# Recognizing exposed strands on an MGS-like domain

A protein surface that mixes small hydrophobic groups with amides and exposed backbone poses a double problem. A binder has to cover the nonpolar atoms while replacing the hydrogen bonds that polar atoms lose when water is displaced. An antibody Fv faced such a surface on the MGS-like domain of the carbamoyl phosphate synthase large chain from Bacillus anthracis.

Target sequence: INIPTHGSVIITVADKDKEEAMEIAKRFHEIGYNLLATAGTAQSLTEQNIPVQVVNKIDSEDYNLLDIIRQGKAQFVINTLTKGKQPARDGFRIRRESVENGVACLTSLDTTRAILRVLESMTFSAHSMKEITQTKRHEVVHA

Starting Fv: VH: QVQLVQSGAEVKKPGASVKVSCKASGYSFKYYQMHWVRQAPGQGLEWMGYIIPYFGTAKYNEKFRGKATMTSDTSASTAYMELSSLRSDDTAVYYCARDDLISYGLDYWGQGTTVTVSS VL: DIVMTQSPSTLSASVGDRVTITCKASQDVLHKLAWYQQKPGKAPKLLISDASSLQSGVPSRFSGSGSGTEFTLTISSLQPDDFATYFCQQSRYIPYTFGQGTKLEIK

Predicted starting complex, target first:
């Protein structure tokens, strides 16, 4: 499984999940991911001083989150289930577009937390390796 | 095509204020952060802050709190930056620049607005 | 504030040369690093974002690498159009600080 180590995360969650999603969003941000969210979620993140970009819902005629997925600009999509026929239809379209474009679509916050633990471990290991490599290159570049 | 067009050069006396505009076209204005960056004569680039037009919320470099006020008019696809209590060391070129939505790179820039503060 | 220190401040090179510009951050900025090119009298132009992602329309002779506190911009074969000033910028923590710049001059 190819687990990206940085990039962008789209967050579009049900109202009931927004509070829990805030902690998850903060953790993605802390390991270097760029956050994109629909307006309601983005407002909450902005109020908590967590940097986020606002994206259109899929029912917009303008550039929306499906376009971002199609263009390969997101590494993860977090989309939790919501009640009603329209939200279920939207969730299906998001998941289908993600699969067709090779983007990991996470529909469970528990699964998302598990993946975050892996990413947090990989980020620490990657930084340690970079520090060793940079030391060796500094010695070579000395003029 | 994405374009940012800024208002023209300004010459001001110390103590005055100036409001620089940045008119955007070619994209959905309210979803992209608009940043402001200054460059004093012969100097490097200095990040001043950004506005999120969707919310009207601005985030500032603390150095410019009280000096700069960033606003937007979504219906006109225009961002504004007002500089108050101008001093001679506020003389600079002021750029607006769009965030690329994804990586926080500033992918499109206005042409710059020269503000000259002289007694 | 995170201080971004570029080296060298000025670099003289010839067309065809491989050049490397270094940017050091005073704190860990992960991959939140962009590179800009600026020519006299012009606005900066984004070259690279997220440390290594080449912006659309930027020639492939430009590349970026690094993470954490040390980053490099490399031009594999210098062209006449590449003589300019180059800036790095971190975007992990507000204020999003720029490096002081590296002027790339023709030898």
């Amino acid at each position: 499984i190819n687990i990206p180590t940085h990039g962008s995360v789209i967050i579009t969650v049900a109202d009931k999940d927004k509070e829990e999603a805030m902690e998850i969003a903060k953790r993605f941000h802390e390991i270097g991911y760029n956050l994109l969210a629909t307006a309601g979620t983005a407002q909450s993140l902005t109020e908590q001083n967590i940097p986020v970009q606002v994206v259109n819902k899929i029912d917009s005629e303008d550039y929306n989150l499906l376009d971002i997925i199609r263009q390969g600009k997101a590494q993860f999509v977090i989309n939790t289930l919501t009640k009603g026929k329209q939200p279920a239809r939207d969730g299906f379209r998001i998941r289908r577009e993600s699969v067709e474009n090779g983007v990991a679509c996470l529909t469970s916050l528990d699964t998302t937390r598990a993946i975050l633990r892996v990413l947090e471990s990989m980020t620490f290991s990657a930084h340690s390796m970079k520090e060793i490599t940079q030391t060796k290159r500094h010695e070579v570049v000395h003029a | 095509q994405v374009q940012l067009v800024q208002s023209g050069a300004e010459v001001k006396k110390p103590g005055a204020s100036v409001k620089v505009s940045c008119k955007a076209s070619g994209y959905s204005f309210k979803y992209y952060q608009m940043h402001w960056v200054r460059q004093a004569p012969g100097q490097g680039l200095e990040w001043m802050g950004y506005i999120i037009p969707y919310f009207g919320t601005a985030k500032y470099n603390e150095k410019f709190r009280g000096k700069a006020t960033m606003t937007s008019d979504t219906s006109a696809s225009t961002a504004y930056m007002e500089l108050s209590s101008l001093r001679s060391d506020d003389t600079a070129v002021y750029y607006c620049a769009r965030d690329d939505l994804i990586s926080y790179g500033l992918d499109y820039w206005g042409q710059g607005t020269t503000v000259t503060v002289s007694s | 504030d995170i201080v971004m220190t570029q080296s060298p401040s000025t670099l003289s090179a010839s067309v065809g040369d491989r050049v490397t510009i270094t940017c050091k951050a005073s704190q860990d900025v992960l991959h939140k690093l962009a590179w800009y090119q600026q020519k006299p009298g012009k606005a900066p132009k984004l070259l690279i974002s997220d440390a290594s992602s080449l912006q659309s329309g930027v020639p492939s002779r430009f590349s970026g690498s690094g993470s954490g506190t040390e980053f490099t911009l490399t031009i594999s074969s210098l062209q006449p159009d590449d003589f300019a000033t180059y800036f790095c910028q971190q975007s992990r923590y507000i204020p999003y600080t720029f490096g002081q710049g590296t002027k790339l001059e023709i030898k």

Structures and outcomes alike were computed, each effect coming from a comparison of predicted interfaces rather than from measurement. Numbering is sequential along each chain. Binder residues are marked VH or VL, and unmarked residues belong to the target.

## The VH loops against the helix and strand

The first design changed I to T at position 52 and F to H at position 55, both in CDR-H2 of VH. Introducing them was predicted to leave binding intact. VH T52 moved against V54, while VH H55 kept the old ring's contact with Q43 and exchanged A42 and V54 for A39. Another flat ring apparently sufficed, but the starting design was retained.

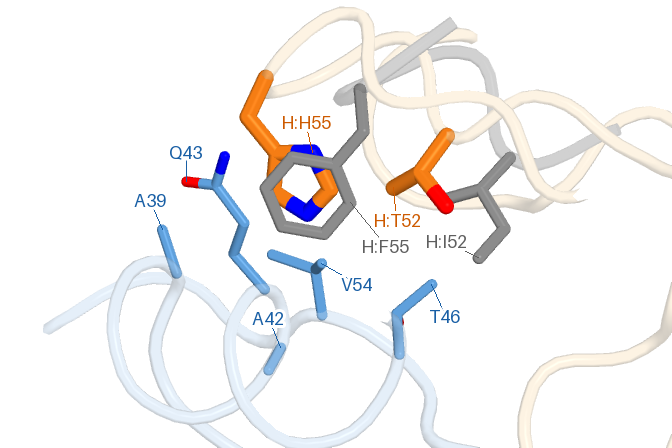
VH I to T at position 52 and F to H at position 55 are shown with old side chains gray, new ones orange, and target A39, A42, Q43, T46 and V54 blue. These views use one predicted model apiece and draw its polar contacts as dashes; the text follows the consensus of the predictions, so the two can differ.

The variant with VH Q to D at position 33 (CDR-H1) and Y to V at position 54 (CDR-H2) was expected to bind about as well as the start, and was not kept. The aspartate lost the packing against Q53, and the valine reached V54 but not A39. New contacts elsewhere with T46 and I68 may have compensated.

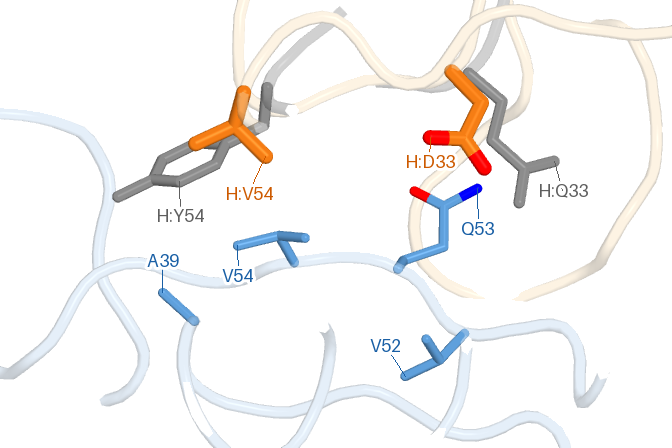
VH Q to D at position 33 and Y to V at position 54 are shown with A39, V52, Q53 and V54.

The predicted effect of VH Q to F at position 33 with I to D at position 52 was a stronger interaction. VH F33 covered V52 as well as Q53 and gained a backbone hydrogen bond to Q53, whereas VH D52 stayed marginal, like the isoleucine before it. The ring seemed the likelier contributor, though it was not tested alone. This became the best design so far.

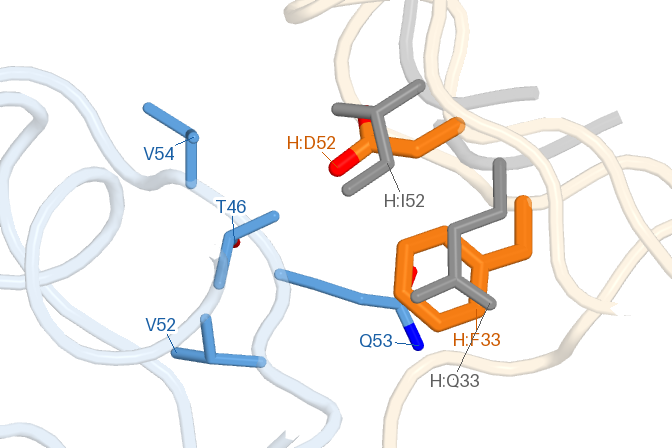
VH Q to F at position 33 and I to D at position 52 are shown with T46, V52, Q53 and V54.

## Around N34 and Q53

Introducing VH T to W at position 57 (CDR-H2) and VL K to Q at position 32 (CDR-L1) was predicted to lower binding sharply. The tryptophan lay against T46 and E47, where threonine had only grazed T46. VL Q32 still touched G32 but lacked the lysine's hydrogen bond to N34. Either that loss or the added bulk could have been responsible, and both mutations were dropped.

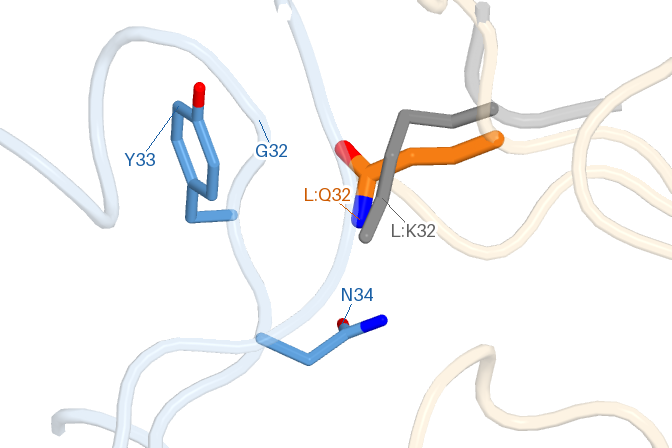
VL K to Q at position 32 is shown with G32, Y33 and N34.

The variant with VH F to D at position 55 and Y to F at position 104 (CDR-H3) was expected to bind far less avidly than the best design so far. VH F104 preserved the packing against N34 and P51. The aspartate, however, let go of A42, Q43 and V54, and the Fv shifted. A short, charged group probably suited this patch poorly.

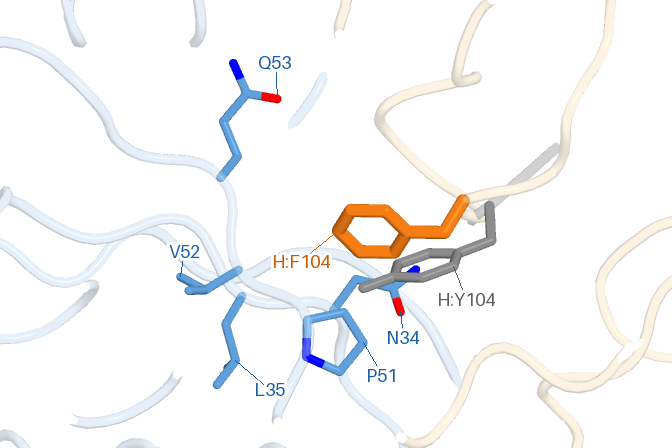
VH Y to F at position 104 is shown with N34, P51 and their neighbors.

Changing VH F to W at position 33 and VL K to S at position 32 weakened the modelled interaction. The larger ring exchanged Q53 for P51 and hydrogen-bonded to the backbone of V52, while the serine held neither G32 nor N34. The Fv moved again, and the two effects could not be separated.

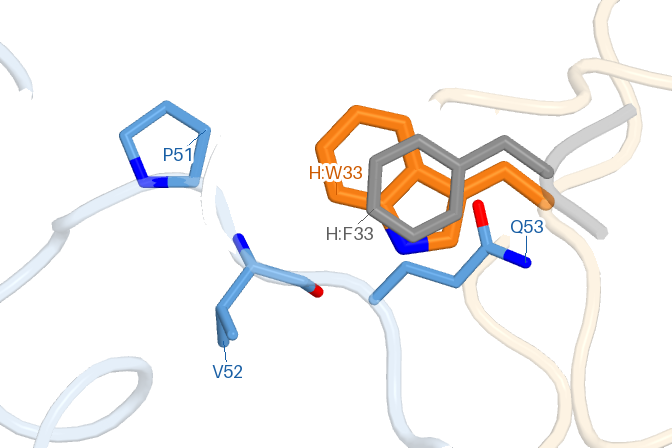
VH F to W at position 33 is shown with P51, V52 and Q53.

Introducing VH D to L at position 52 and L to M at position 101 (CDR-H3) left predicted binding about the same. VH position 52 remained peripheral. Methionine covered L36 and Q53 as leucine had, and added a backbone hydrogen bond to Q53 while VH F33 lost its own, perhaps an even trade. Neither mutation was kept.

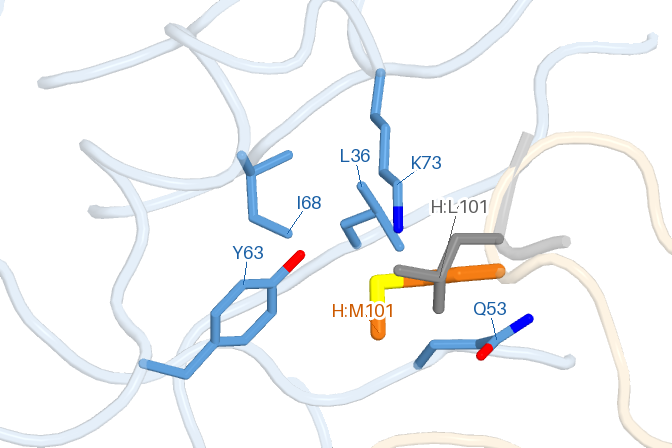
VH L to M at position 101 is shown with L36, Q53, Y63, I68 and K73.

The variant with VL K to L at position 32 and R to N at position 92 (CDR-L3) was expected to bind less avidly. Leucine rested on G32, but its side chain could not hydrogen-bond to N34. VL position 92 gave up its bond to the E30 backbone for a backbone bond to R137 as the Fv shifted. Losing a donor for N34 was again a plausible cost.

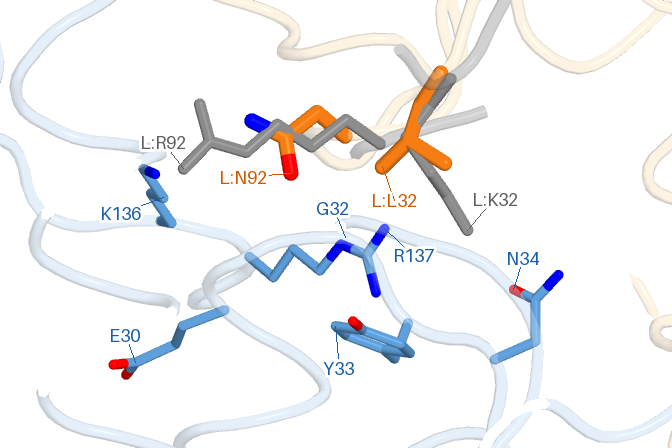
VL K to L at position 32 and R to N at position 92 are shown with E30, G32, N34 and R137.

The computed effect of VH Y to G at position 104 with VL R to Q at position 92 was a stronger interaction. Glycine surrendered the ring's packing against N34 and P51, and VL Q92 bonded to the backbone of H29 instead of E30. These contacts did not readily explain the gain, although removing the ring may have let neighboring residues settle. Both mutations entered the best design so far.

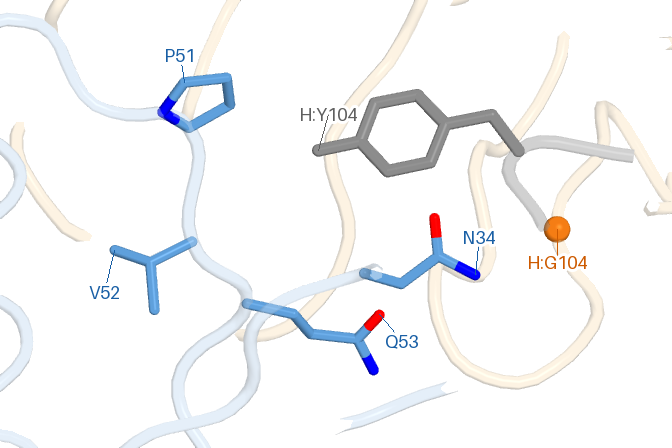
VH Y to G at position 104 is shown with N34, P51, V52 and Q53.

Introducing VH D to Q at position 99 (CDR-H3) and VL K to R at position 32 was predicted to leave binding intact. Either residue at VH position 99 merely brushed Q53. Arginine preserved the G32 contact and the N34 bond, and added bonds to the backbone of H29, G32 and Y33. It seemed an adequate substitute for lysine, but the pair was not adopted.

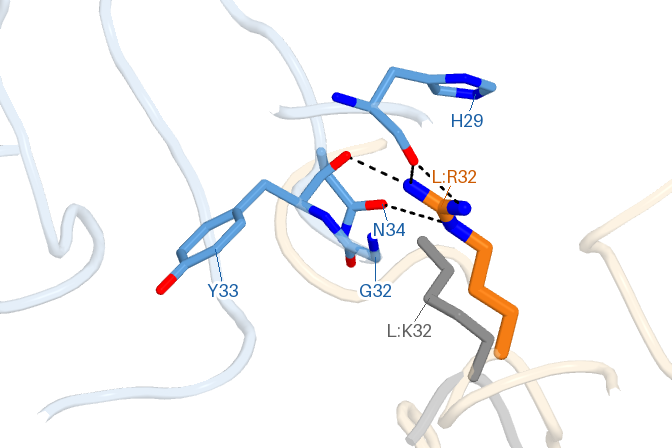
VL K to R at position 32 is shown with H29, G32, Y33 and N34.

## The nonpolar patches and their rims

The variant with VH F to V at position 33 and F to T at position 55 was expected to bind far less avidly than the best design so far. VH F33 had by now settled over P51 and V52, whereas valine scarcely reached V52. VH F55 had spanned A42, Q43, T46 and V54, of which threonine kept only Q43. The Fv shifted, probably because small branched groups could not replace the broad rings.

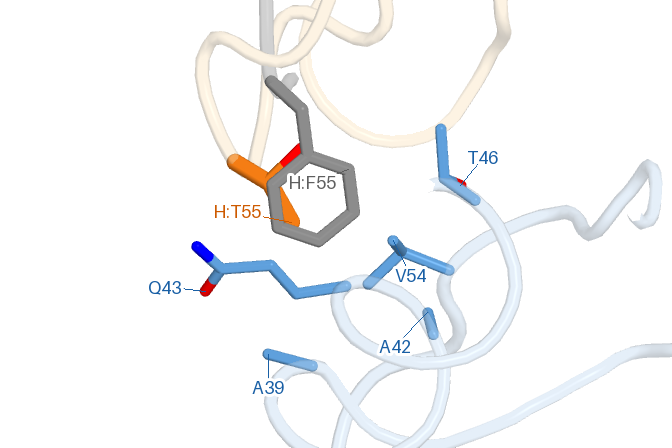
VH F to T at position 55 is shown with A39, A42, Q43, T46 and V54.

Changing VH D to L at position 52 and VL L to H at position 30 (CDR-L1) left the modelled interaction essentially alone. The new leucine again made only glancing contact. Histidine extended the old packing against I31 to E30 and G32, and bonded to the backbone of E30 and I31. The cost of shedding water may have offset those bonds, and the design was set aside.

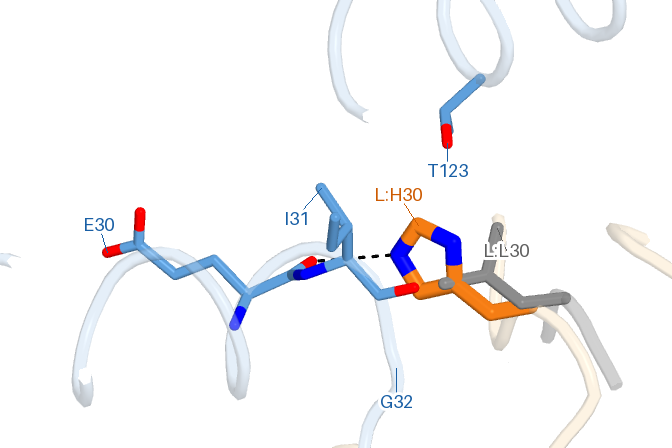
VL L to H at position 30 is shown with E30, I31, G32 and T123.

Introducing VH F to D at position 33 and G to A at position 105 (CDR-H3) was predicted to lower binding greatly. The Fv could not be placed reliably, so its new contacts were unknown. Removing the ring from P51 and V52 was one possible cause, although aspartate had been tolerated in place of the original glutamine, with VH Y104 still present. VH G105 had made no lasting contact, but an added methyl group could have disturbed its loop.

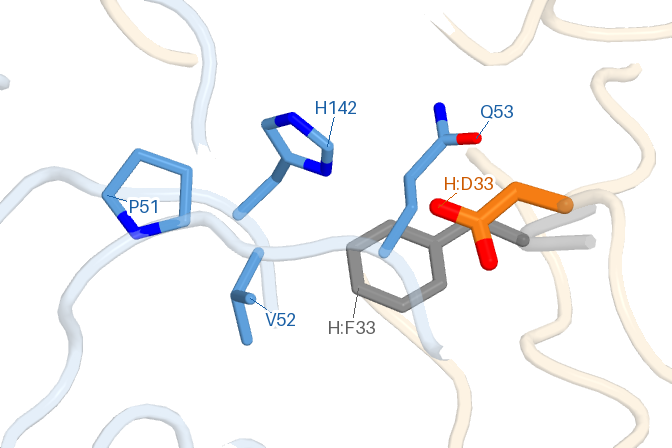
VH F to D at position 33 is shown with P51, V52, Q53 and H142.

The variant with VH T to V at position 57 and D to Q at position 99 was expected to bind slightly more avidly, and became the best design so far. Valine, with a methyl in place of threonine's hydroxyl, turned a light touch on T46 into packing. VH Q99 still only brushed Q53, but nearby VH D100 gained a hydrogen bond to Q53 and VH I102 a backbone bond to N34. Either mutation could have supplied the small gain.

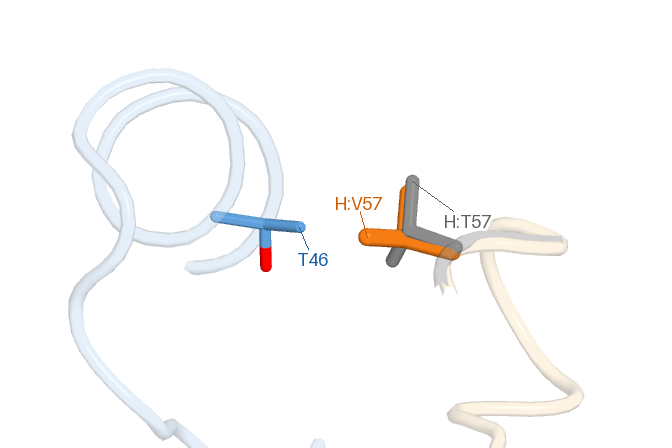
VH T to V at position 57 is shown with T46.

The predicted effect of VH V to I at position 57 with L to F at position 101 was negligible, and neither was kept. Isoleucine loosened the contact with T46. Phenylalanine spread beyond V52 and Q53 to N34, L36 and P51, and added a backbone bond to S8. The bonds just gained by VH D100 and VH I102 disappeared, however, possibly cancelling any benefit.

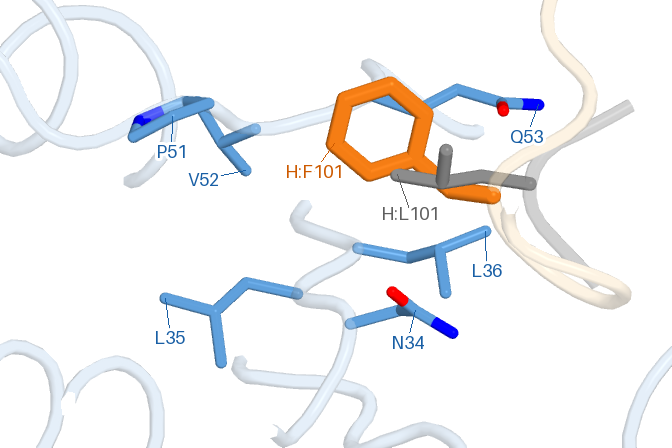
VH L to F at position 101 is shown with N34, L36, P51, V52 and Q53.

## The interface as a whole

The best design overall carried VH Q to F at position 33, I to D at position 52, T to V at position 57, D to Q at position 99 and Y to G at position 104, with VL R to Q at position 92. It was predicted to bind far better than the start, and its interface was modelled with confidence.

Final Fv: VH: QVQLVQSGAEVKKPGASVKVSCKASGYSFKYYFMHWVRQAPGQGLEWMGYIDPYFGVAKYNEKFRGKATMTSDTSASTAYMELSSLRSDDTAVYYCARQDLISGGLDYWGQGTTVTVSS VL: DIVMTQSPSTLSASVGDRVTITCKASQDVLHKLAWYQQKPGKAPKLLISDASSLQSGVPSRFSGSGSGTEFTLTISSLQPDDFATYFCQQSQYIPYTFGQGTKLEIK

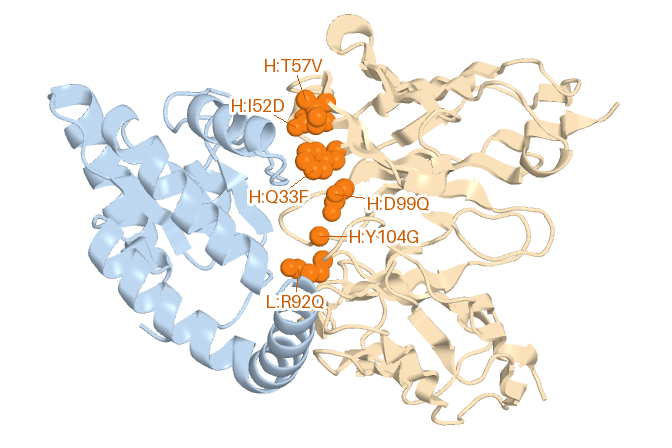
The whole final complex is shown with the target pale blue, the binder pale orange and the side chains that differ from the start as orange spheres.

Because mutations came in pairs, the preferences at single positions remained inferences. The predictions favored phenylalanine at VH position 33, over P51 and V52, and a flat ring at VH position 55, against the helix around Q43. At VL position 32 they favored a long, positively charged hydrogen-bond donor for N34, either lysine or arginine.

In CDR-H3, the favored arrangement had backbone hydrogen bonds to N34 and Q53 and a hydrophobic side chain at VH position 101, where leucine, methionine and phenylalanine all served. Glycine at VH position 104 was favored together with glutamine at VL position 92, and valine at VH position 57 weakly so with glutamine at VH position 99. VH position 52 accepted varied chemistry.

The predictions argued against replacing the rings at VH positions 33 and 55 with small or acidic residues, and against giving up the bond from VL position 32 to N34. They offered no support for adding bulk simply to touch more of the target.